# Editing a minibinder against a eukaryotic 2'-phosphotransferase

An arginine in a loop of this eukaryotic 2'-phosphotransferase marked the site, hydrogen bonding to the backbone of a loop in the 65-residue minibinder. All structures and effects on binding described here were computed, not measured.

Target sequence: MKKSYGGKRRDDNPDVGLSKKLAWLLRHGAEKEGLNMGSDGYVLLQEIMSRNDFSTITFDKVKSVVDNNDKKRFEMIQKEHNGKIEWFIRASQGHTISSINDEELLDKISLDVASSLGIVVHGTYKQFWEPISKEGLKTMQRNHIHFAIGYPGDKEVISGMRKTCDVYIEIDLVKAINDGIDFFMSKNNVVLTSGINKVLPPKYFKVVKDRNGKILFAQPEKLVEQKDDNKEEIEEQKQSN

Starting binder: MTIDEIIDELDDIYDDFLFGLGSNPYEDLYLFAQRELGISIAEAERLAEEMSFEEMYEKFKEKLR

This is the structural model for those sequences.
Amino acid sequence: MKKSYGGKRRDDNPDVGLSKKLAWLLRHGAEKEGLNMGSDGYVLLQEIMSRNDFSTITFDKVKSVVDNNDKKRFEMIQKEHNGKIEWFIRASQGHTISSINDEELLDKISLDVASSLGIVVHGTYKQFWEPISKEGLKTMQRNHIHFAIGYPGDKEVISGMRKTCDVYIEIDLVKAINDGIDFFMSKNNVVLTSGINKVLPPKYFKVVKDRNGKILFAQPEKLVEQKDDNKEEIEEQKQSN
Amino acid sequence: MTIDEIIDELDDIYDDFLFGLGSNPYEDLYLFAQRELGISIAEAERLAEEMSFEEMYEKFKEKLR
């Protein structure tokens, strides 16, 4: 087995340490650290900057990290707060803080968009497939279930899936939306849902494959109707095997 | 694999959790624990009910040293 070290791990952006501190606070630690976070995930920047572990970090450095992040991991805006205009900051997606209303952070996927997105896939591992096949995909400790658009290697960067995944669950996005399940798109093109009570049931799995292409599951599909439907009416009435 | 390479993989899993990446960083963490530490997936799941991801990461990293 060959291990992947990933892309730009240890010598990434010179501001990696600051990015990690912000990522942890804004996605995972805000409530534990007593920060006042709105349901939209925004925190007053001054509250963050006043922390001891930010004592040498300037506003310009924070603004630079946010503005130069080509993955748009963070967003900053100015809002009125106690009669003054002040800066607020949030993570763009990936929160585990339960008080956040994730729909305010995301673009809801309409049925028309869903029909044109192509293949929507969740990556997992063989060790987890049997429980998933019976119980469905769960949000676990995060606020959403994450899906990529396309399989690894079919397109440029695939967000929302580790390269080590060896089971791919393609979902029927159109069917799920028609049944009333909301799906959302993050700014970095990750498809997200909280399912039904934190679960996406297996009835919405279309095809499940391992990384070698072996089909582990497929929904039975009706025969595709013949081409030229307008010309085939007579033959369809004599359906007999 | 060297111990440094194993720790690098654990650090990569934590970075994915930290930045909200990957399909499910808990699955990655549980598989790591089973492969490198002999902790069953069921036991790792039980630990996750008692510990944060960060606490599990630190505990597992300490066990490797």

That arginine was R142. The binder's helix 1 lay along target residues R10, K20, W24 and H28 and formed a salt bridge with R162, while helix 2 faced Q141, Y125, Q127 and F128. Each design was made from, and compared with, the baseline, meaning the best design up to that point.

## Y26->F and Y30->E

Y26->F with Y30->E was evaluated for its effect on binding, and the prediction was strongly unfavorable. In the baseline, binder Y26 rested against target Q141 and binder Y30 against target F128. The variant could not be placed reliably. Putting a carboxylate beside the F128 ring was a plausible cost, though the two edits were not separated. Neither was kept.

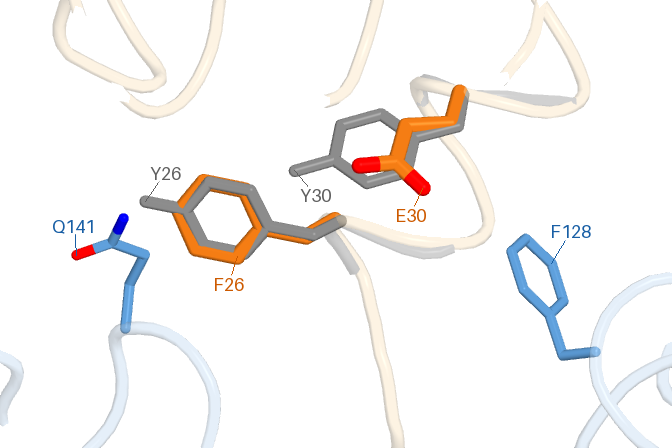
Y26->F and Y30->E on the baseline pose near target F128 and Q141, with old side chains gray, new ones orange and target residues blue. Only one of the repeated predictions is pictured each time, with dashes for its possible hydrogen bonds; only those that persist from model to model count as bonds in the text.

## L18->K and E45->M

Note: L18->K with E45->M was expected to weaken the complex greatly. Binder L18 had nestled against target K20 and W24, its backbone hydrogen bonded to H28. The lysine retained only W24, perhaps because its charge was unwelcome beside K20. Binder M45 found a new contact with target P131, but the binder's loop lost hydrogen bonds to Q93 and G160. The baseline stood.

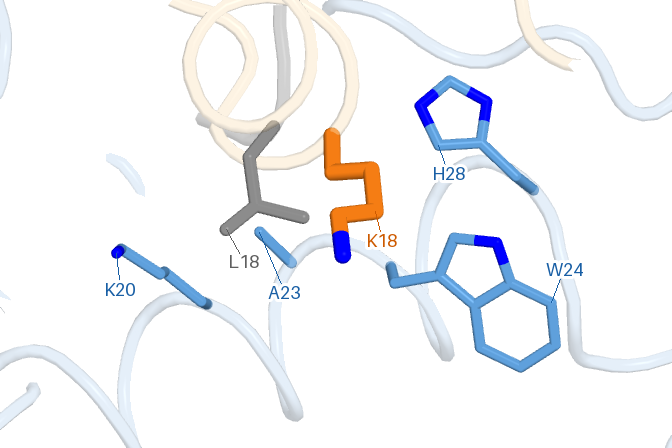
L18->K with target K20, A23, W24 and H28.

## I13->E and F17->N

With I13->E and F17->N in the binder, predicted affinity fell sharply. Binder I13 had only grazed target R162, whereas F17 had leaned on target H28 and hydrogen bonded to it through the backbone. No dependable pose emerged. Both edits replaced hydrophobic side chains with polar ones, which may have disturbed the interface or helix 1 itself. Both were dropped.

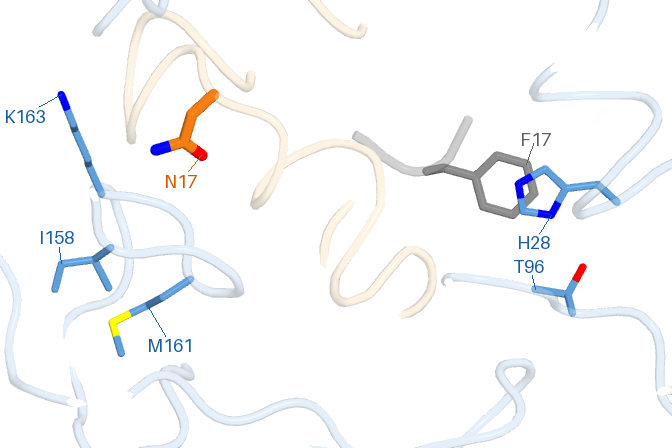
F17->N on the baseline pose, with target H28, T96, I158, M161 and K163.

## G20->L and L31->E

The computed call on G20->L with L31->E was strongly unfavorable. Binder G20 had made a backbone hydrogen bond to target Q93, and L31 had covered target Y125, Q127 and F128. The variant's position was too uncertain to show new contacts. Leucine could have restricted a turn that needed glycine, or glutamate could have been a poor partner for the aromatic patch. Neither edit went forward.

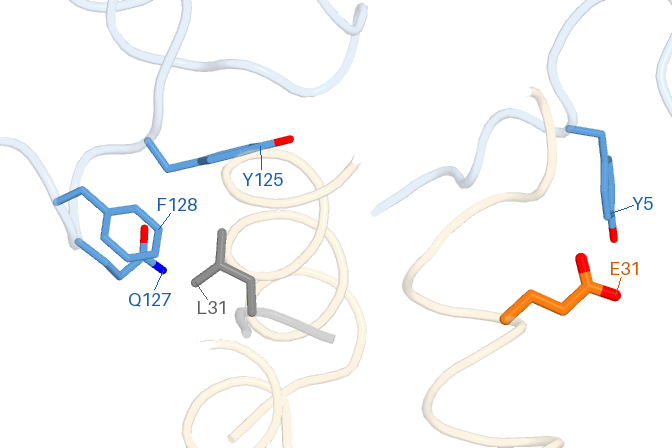
L31->E on the baseline pose, with target Y5, Y125, Q127 and F128.

## F53->M

F53->M was expected to leave the complex essentially unchanged. Neither side chain at this helix 4 position held a steady contact with the target. A backbone hydrogen bond between binder S23 and target G160 disappeared without evident cost. The baseline kept F53.

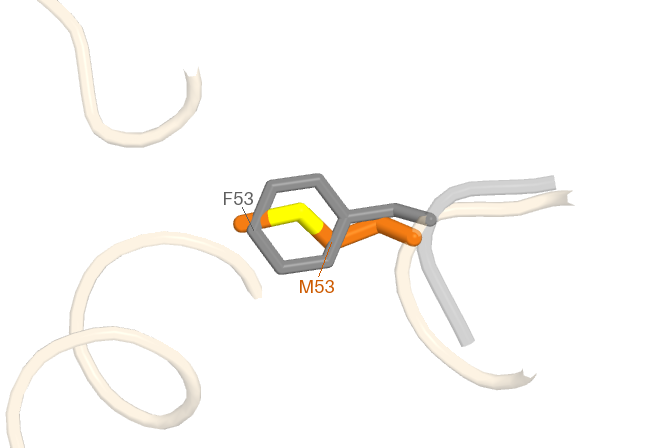
F53->M, with no target residue close enough to draw.

## E5->H

When the binder carried E5->H, its predicted affinity held steady. Neither glutamate nor histidine engaged the target consistently from this early position in helix 1, which probably explained why removing the charge mattered so little. The edit was not adopted.

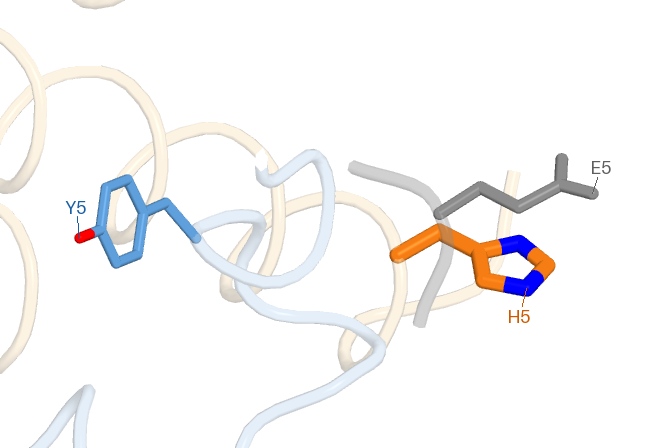
Binder E5->H near target Y5.

## F17->L and G22->M

F17->L with G22->M was evaluated, and the predicted effect on binding was neutral. Binder L17 only brushed target H28, where the phenylalanine had made firm contact. Binder M22 gave up the glycine's backbone bond to R142, reached target F147, A148, S159, G160 and V190, and hydrogen bonded through its backbone to H122 and G160.

Elsewhere, binder Y30 and F53 picked up target M140 and H28, respectively, while the loop lost hydrogen bonds from G20 and S23. Gains and losses may have cancelled, and the baseline stayed.

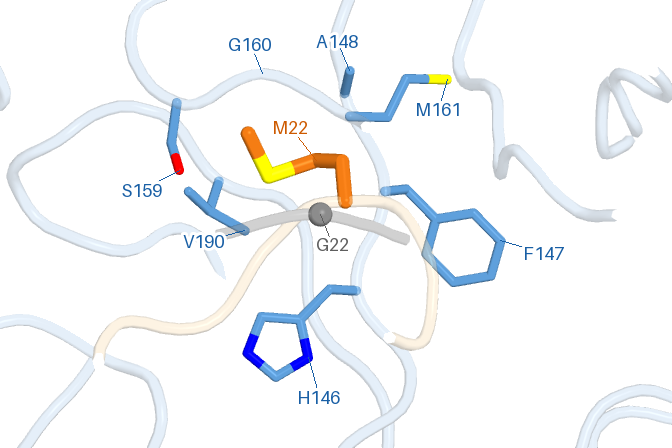
G22->M, with the old binder laid onto the new pose, among target H146, F147, A148, S159, G160, M161 and V190.

## D16->G and F17->K

Note: D16->G with F17->K was expected to weaken the complex severely. The edits removed binder D16's salt bridge to target R162 and the ring that had rested on target H28, and no trustworthy pose remained. Glycine tends to loosen a helix, and lysine brought positive charge to a basic site, so either could have contributed. Both were discarded.

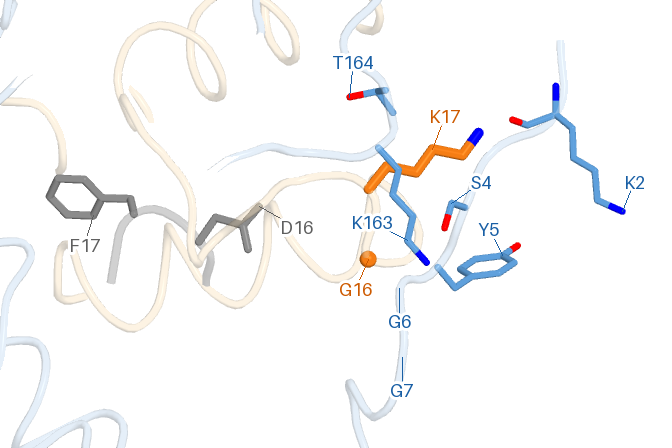
D16->G and F17->K on the baseline pose, with target K2, S4, Y5, G6, G7, K163 and T164.

## L21->E and K59->Y

With L21->E and K59->Y, the binder's predicted affinity rose. Binder L21 had offered only a backbone hydrogen bond to target R142, whereas the glutamate formed salt bridges with target K71 and R73. Binder position 59 had no lasting target contact before or after. Charge pairing was therefore the likelier explanation, although it was not tested alone. Both edits entered the baseline.

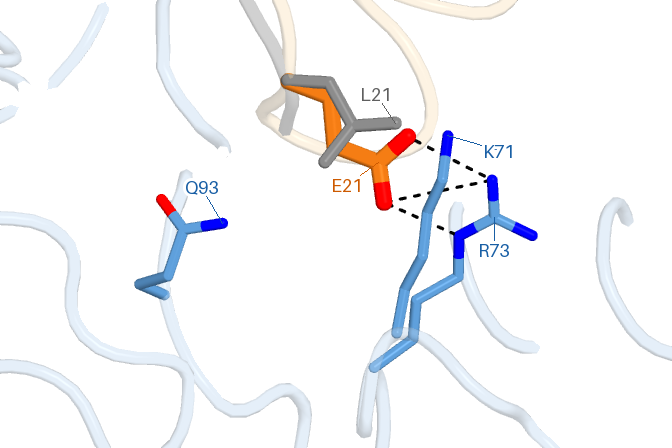
L21->E with target K71, R73 and Q93.

## F17->W and E45->Q

The computed verdict on F17->W with E45->Q was favorable. In the baseline, binder F17 touched target H28 and T96. Tryptophan preserved the H28 contact and backbone hydrogen bond, and exchanged T96 for target W24. Binder Q45 just reached target F128, where the glutamate had made no steady contact. The larger ring plausibly suited the aromatic W24 and H28 surface, but its share of the gain was not isolated. Both edits were carried forward.

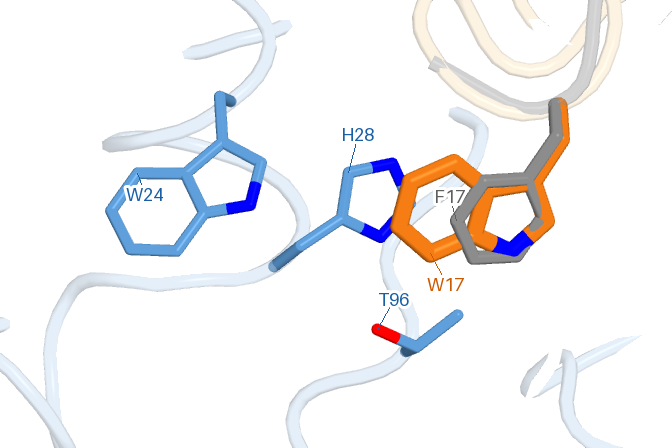
F17->W with target W24, H28 and T96.

## D15->P and L31->I

D15->P with L31->I was expected to leave the complex far weaker. Binder D15 had formed a salt bridge with target K20, and L31 had sat against target Y125, Q127 and F128. The variant found no reliable placement. Proline removed the charge and probably disrupted helix 1, though isoleucine's different branching could also have fitted poorly. The baseline was retained.

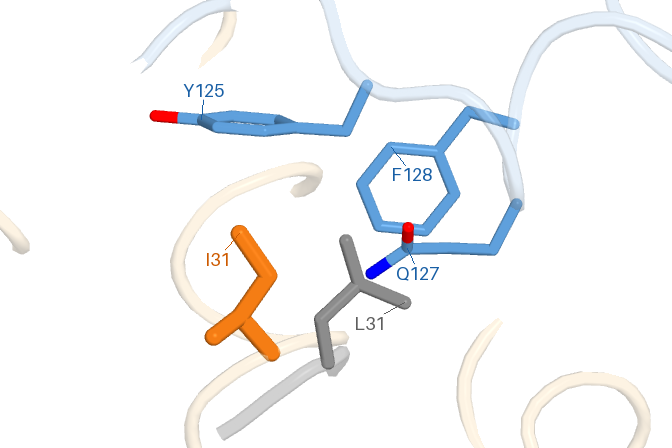
L31->I with target Y125, Q127 and F128.

## S52->A and F53->Y

With S52->A and F53->Y in the binder, predicted affinity stayed about level. Both positions skimmed target Q141 before and after. Removing one hydroxyl and adding another at this edge of the interface apparently changed little, and neither edit was kept.

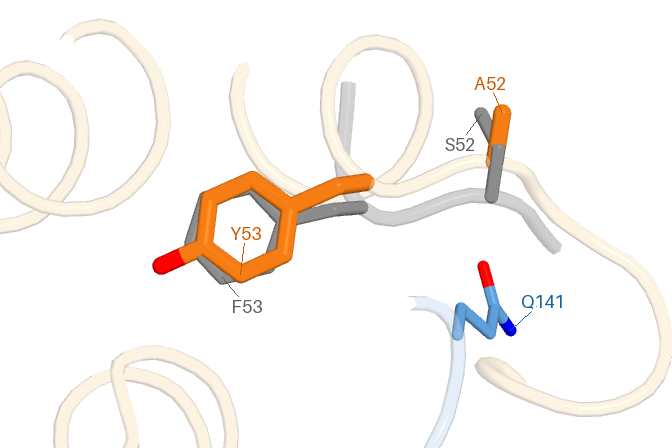
S52->A and F53->Y beside target Q141.

## D28->Q and L31->Q

D28->Q with L31->Q was evaluated for binding, and the prediction was unfavorable. Binder D28 had hydrogen bonded to target Y125 and formed a salt bridge with R162, but the neutral glutamine merely touched Y125. Binder Q31 held target Y125 and Q127 and lost F128, while binder Y26 lost a hydrogen bond to Q141. The missing charge and the reduced hydrophobic cover were both plausible causes. The edits were set aside.

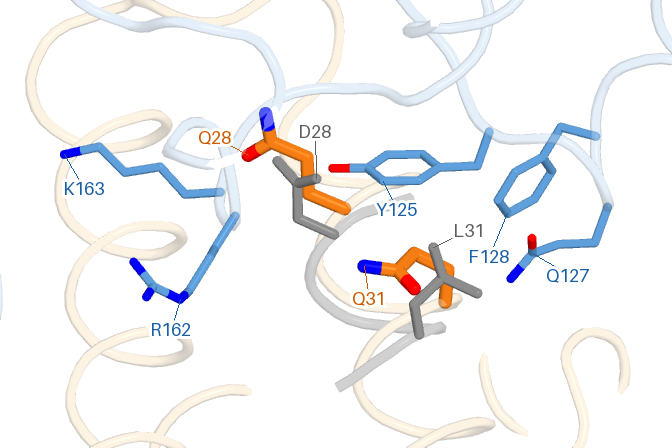
D28->Q and L31->Q with target Y125, Q127, F128, R162 and K163.

## Y26->L

Note: Y26->L was expected to strengthen the complex. Binder Y26 had lain against target M140 and Q141 and hydrogen bonded to Q141. Leucine kept both neighbors without that bond. Binder N24 and E27 now also reached M140, and E21 gained a backbone bond to target R142, though E27 left Y125. The smaller side chain may have let this stretch settle closer around the methionine. This design became the baseline.

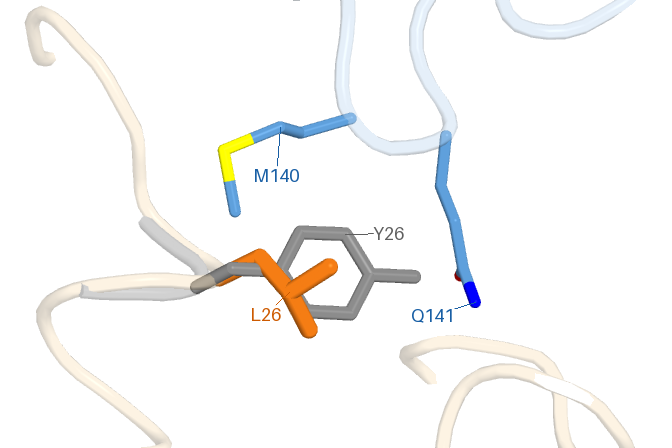
Y26->L with target M140 and Q141.

## S23->K

When the binder carried S23->K, its predicted affinity fell. The serine had fitted against target H122 and G123 and hydrogen bonded to the G123 backbone. Lysine retained only the backbone bond to target R142. Binder G22 lost its own bond to R142 and Y30 lost M140, although E27 regained Y125. A long cationic side chain was probably a poor match for a close fit beside an arginine. S23 stayed.

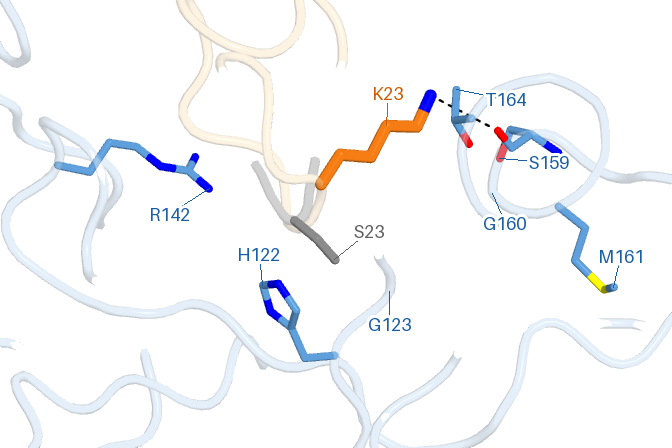
S23->K with target H122, G123, R142, S159, G160, M161 and T164.

## F53->S

The computed call on F53->S was neutral. In this baseline, binder F53 hydrogen bonded to target Q141 through its backbone. Serine preserved that bond and added a side-chain hydrogen bond to the same residue. Together with the methionine and tyrosine results, this suggested that the side chain here mattered little. The edit was not adopted.

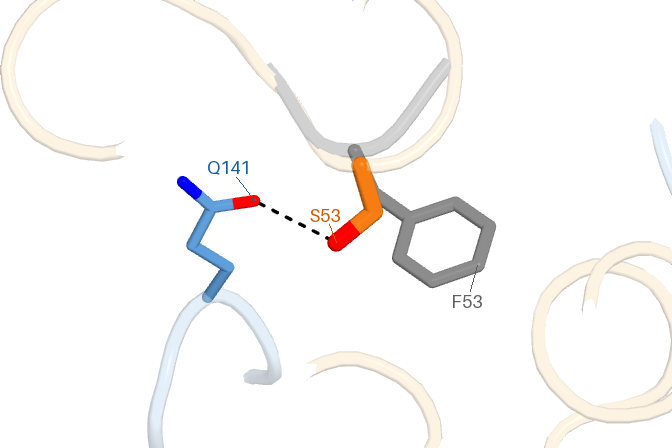
F53->S beside target Q141.

## D11->I and L31->F

D11->I with L31->F was expected to weaken the complex. Binder D11 had touched target R10, and isoleucine lost that contact. Binder F31 retained target Y125 and Q127 but, like glutamine earlier, missed F128. New contacts from binder I13 to target R162 and from binder Q34 to target Q127 apparently did not compensate. Neither edit was kept.

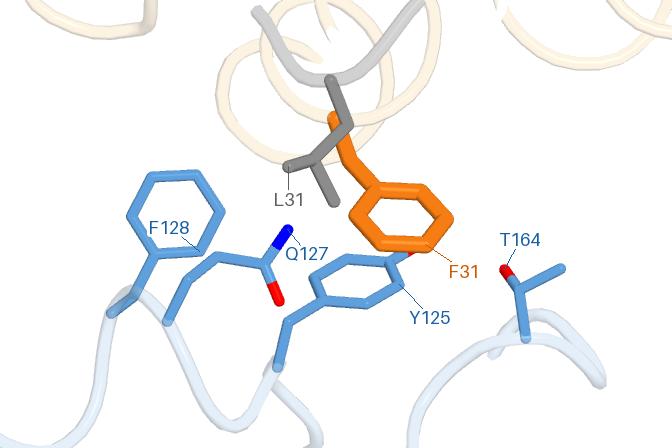
L31->F with target Y125, Q127, F128 and T164.

## D16->L

With D16->L, predicted affinity held roughly steady. The binder's salt bridge from D16 to target R162 gave way to nonpolar contact with the same arginine, and binder E27 lost target M140. That salt bridge thus seemed dispensable, perhaps because binder D28 also paired with R162. The baseline kept D16.

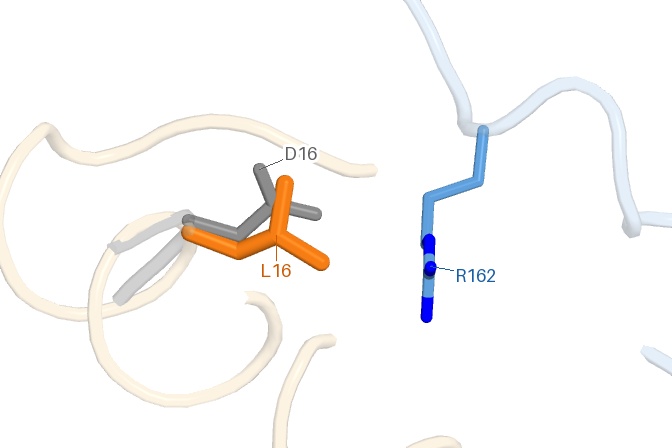
D16->L beside target R162.

## The final design

The best design combined F17->W, L21->E, Y26->L, E45->Q and K59->Y. Its predicted binding was far better than the starting binder's, and its interface was modelled with confidence.

Final binder: MTIDEIIDELDDIYDDWLFGEGSNPLEDLYLFAQRELGISIAEAQRLAEEMSFEEMYEYFKEKLR

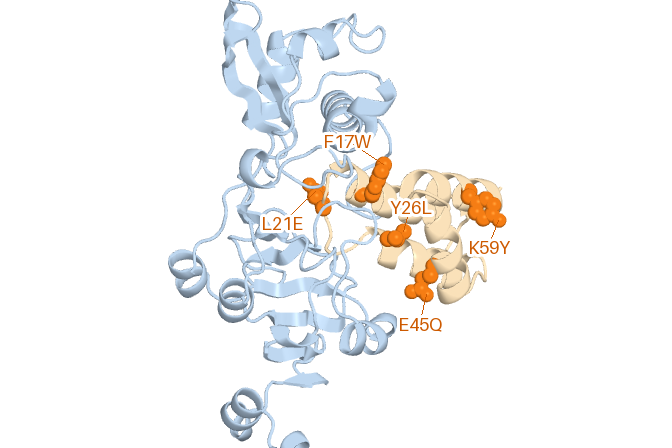
The final complex, with the target pale blue, the binder pale orange and side chains that differ from the start as orange spheres.

## What this target wants from a binder

The predictions favored acidic side chains facing the target's basic residues: binder E21 at K71 and R73, D28 at R162, and D12 and D15 toward R10 and K20. They also favored nonpolar cover on both sides of the binder's loop. In helix 1, W17 and L18 met target W24 and H28, with F19 beside A23. In helix 2, L26 met target M140, and Y30 and L31 met F128. Between them, the loop bound target Q93, R142 and G160 through its backbone, and a small serine suited position 23.

The predictions disfavored lysine at binder position 23. Designs with lysine at 18, asparagine or lysine at 17, glutamate at 30, leucine at 20, or proline or glycine within helix 1 also fared poorly, as did every design that replaced L31. Those edits all came in pairs, so their individual costs remained uncertain. Binder positions 5, 16 and 53 tolerated single substitutions, and extra contacts alone did not reliably improve predicted binding.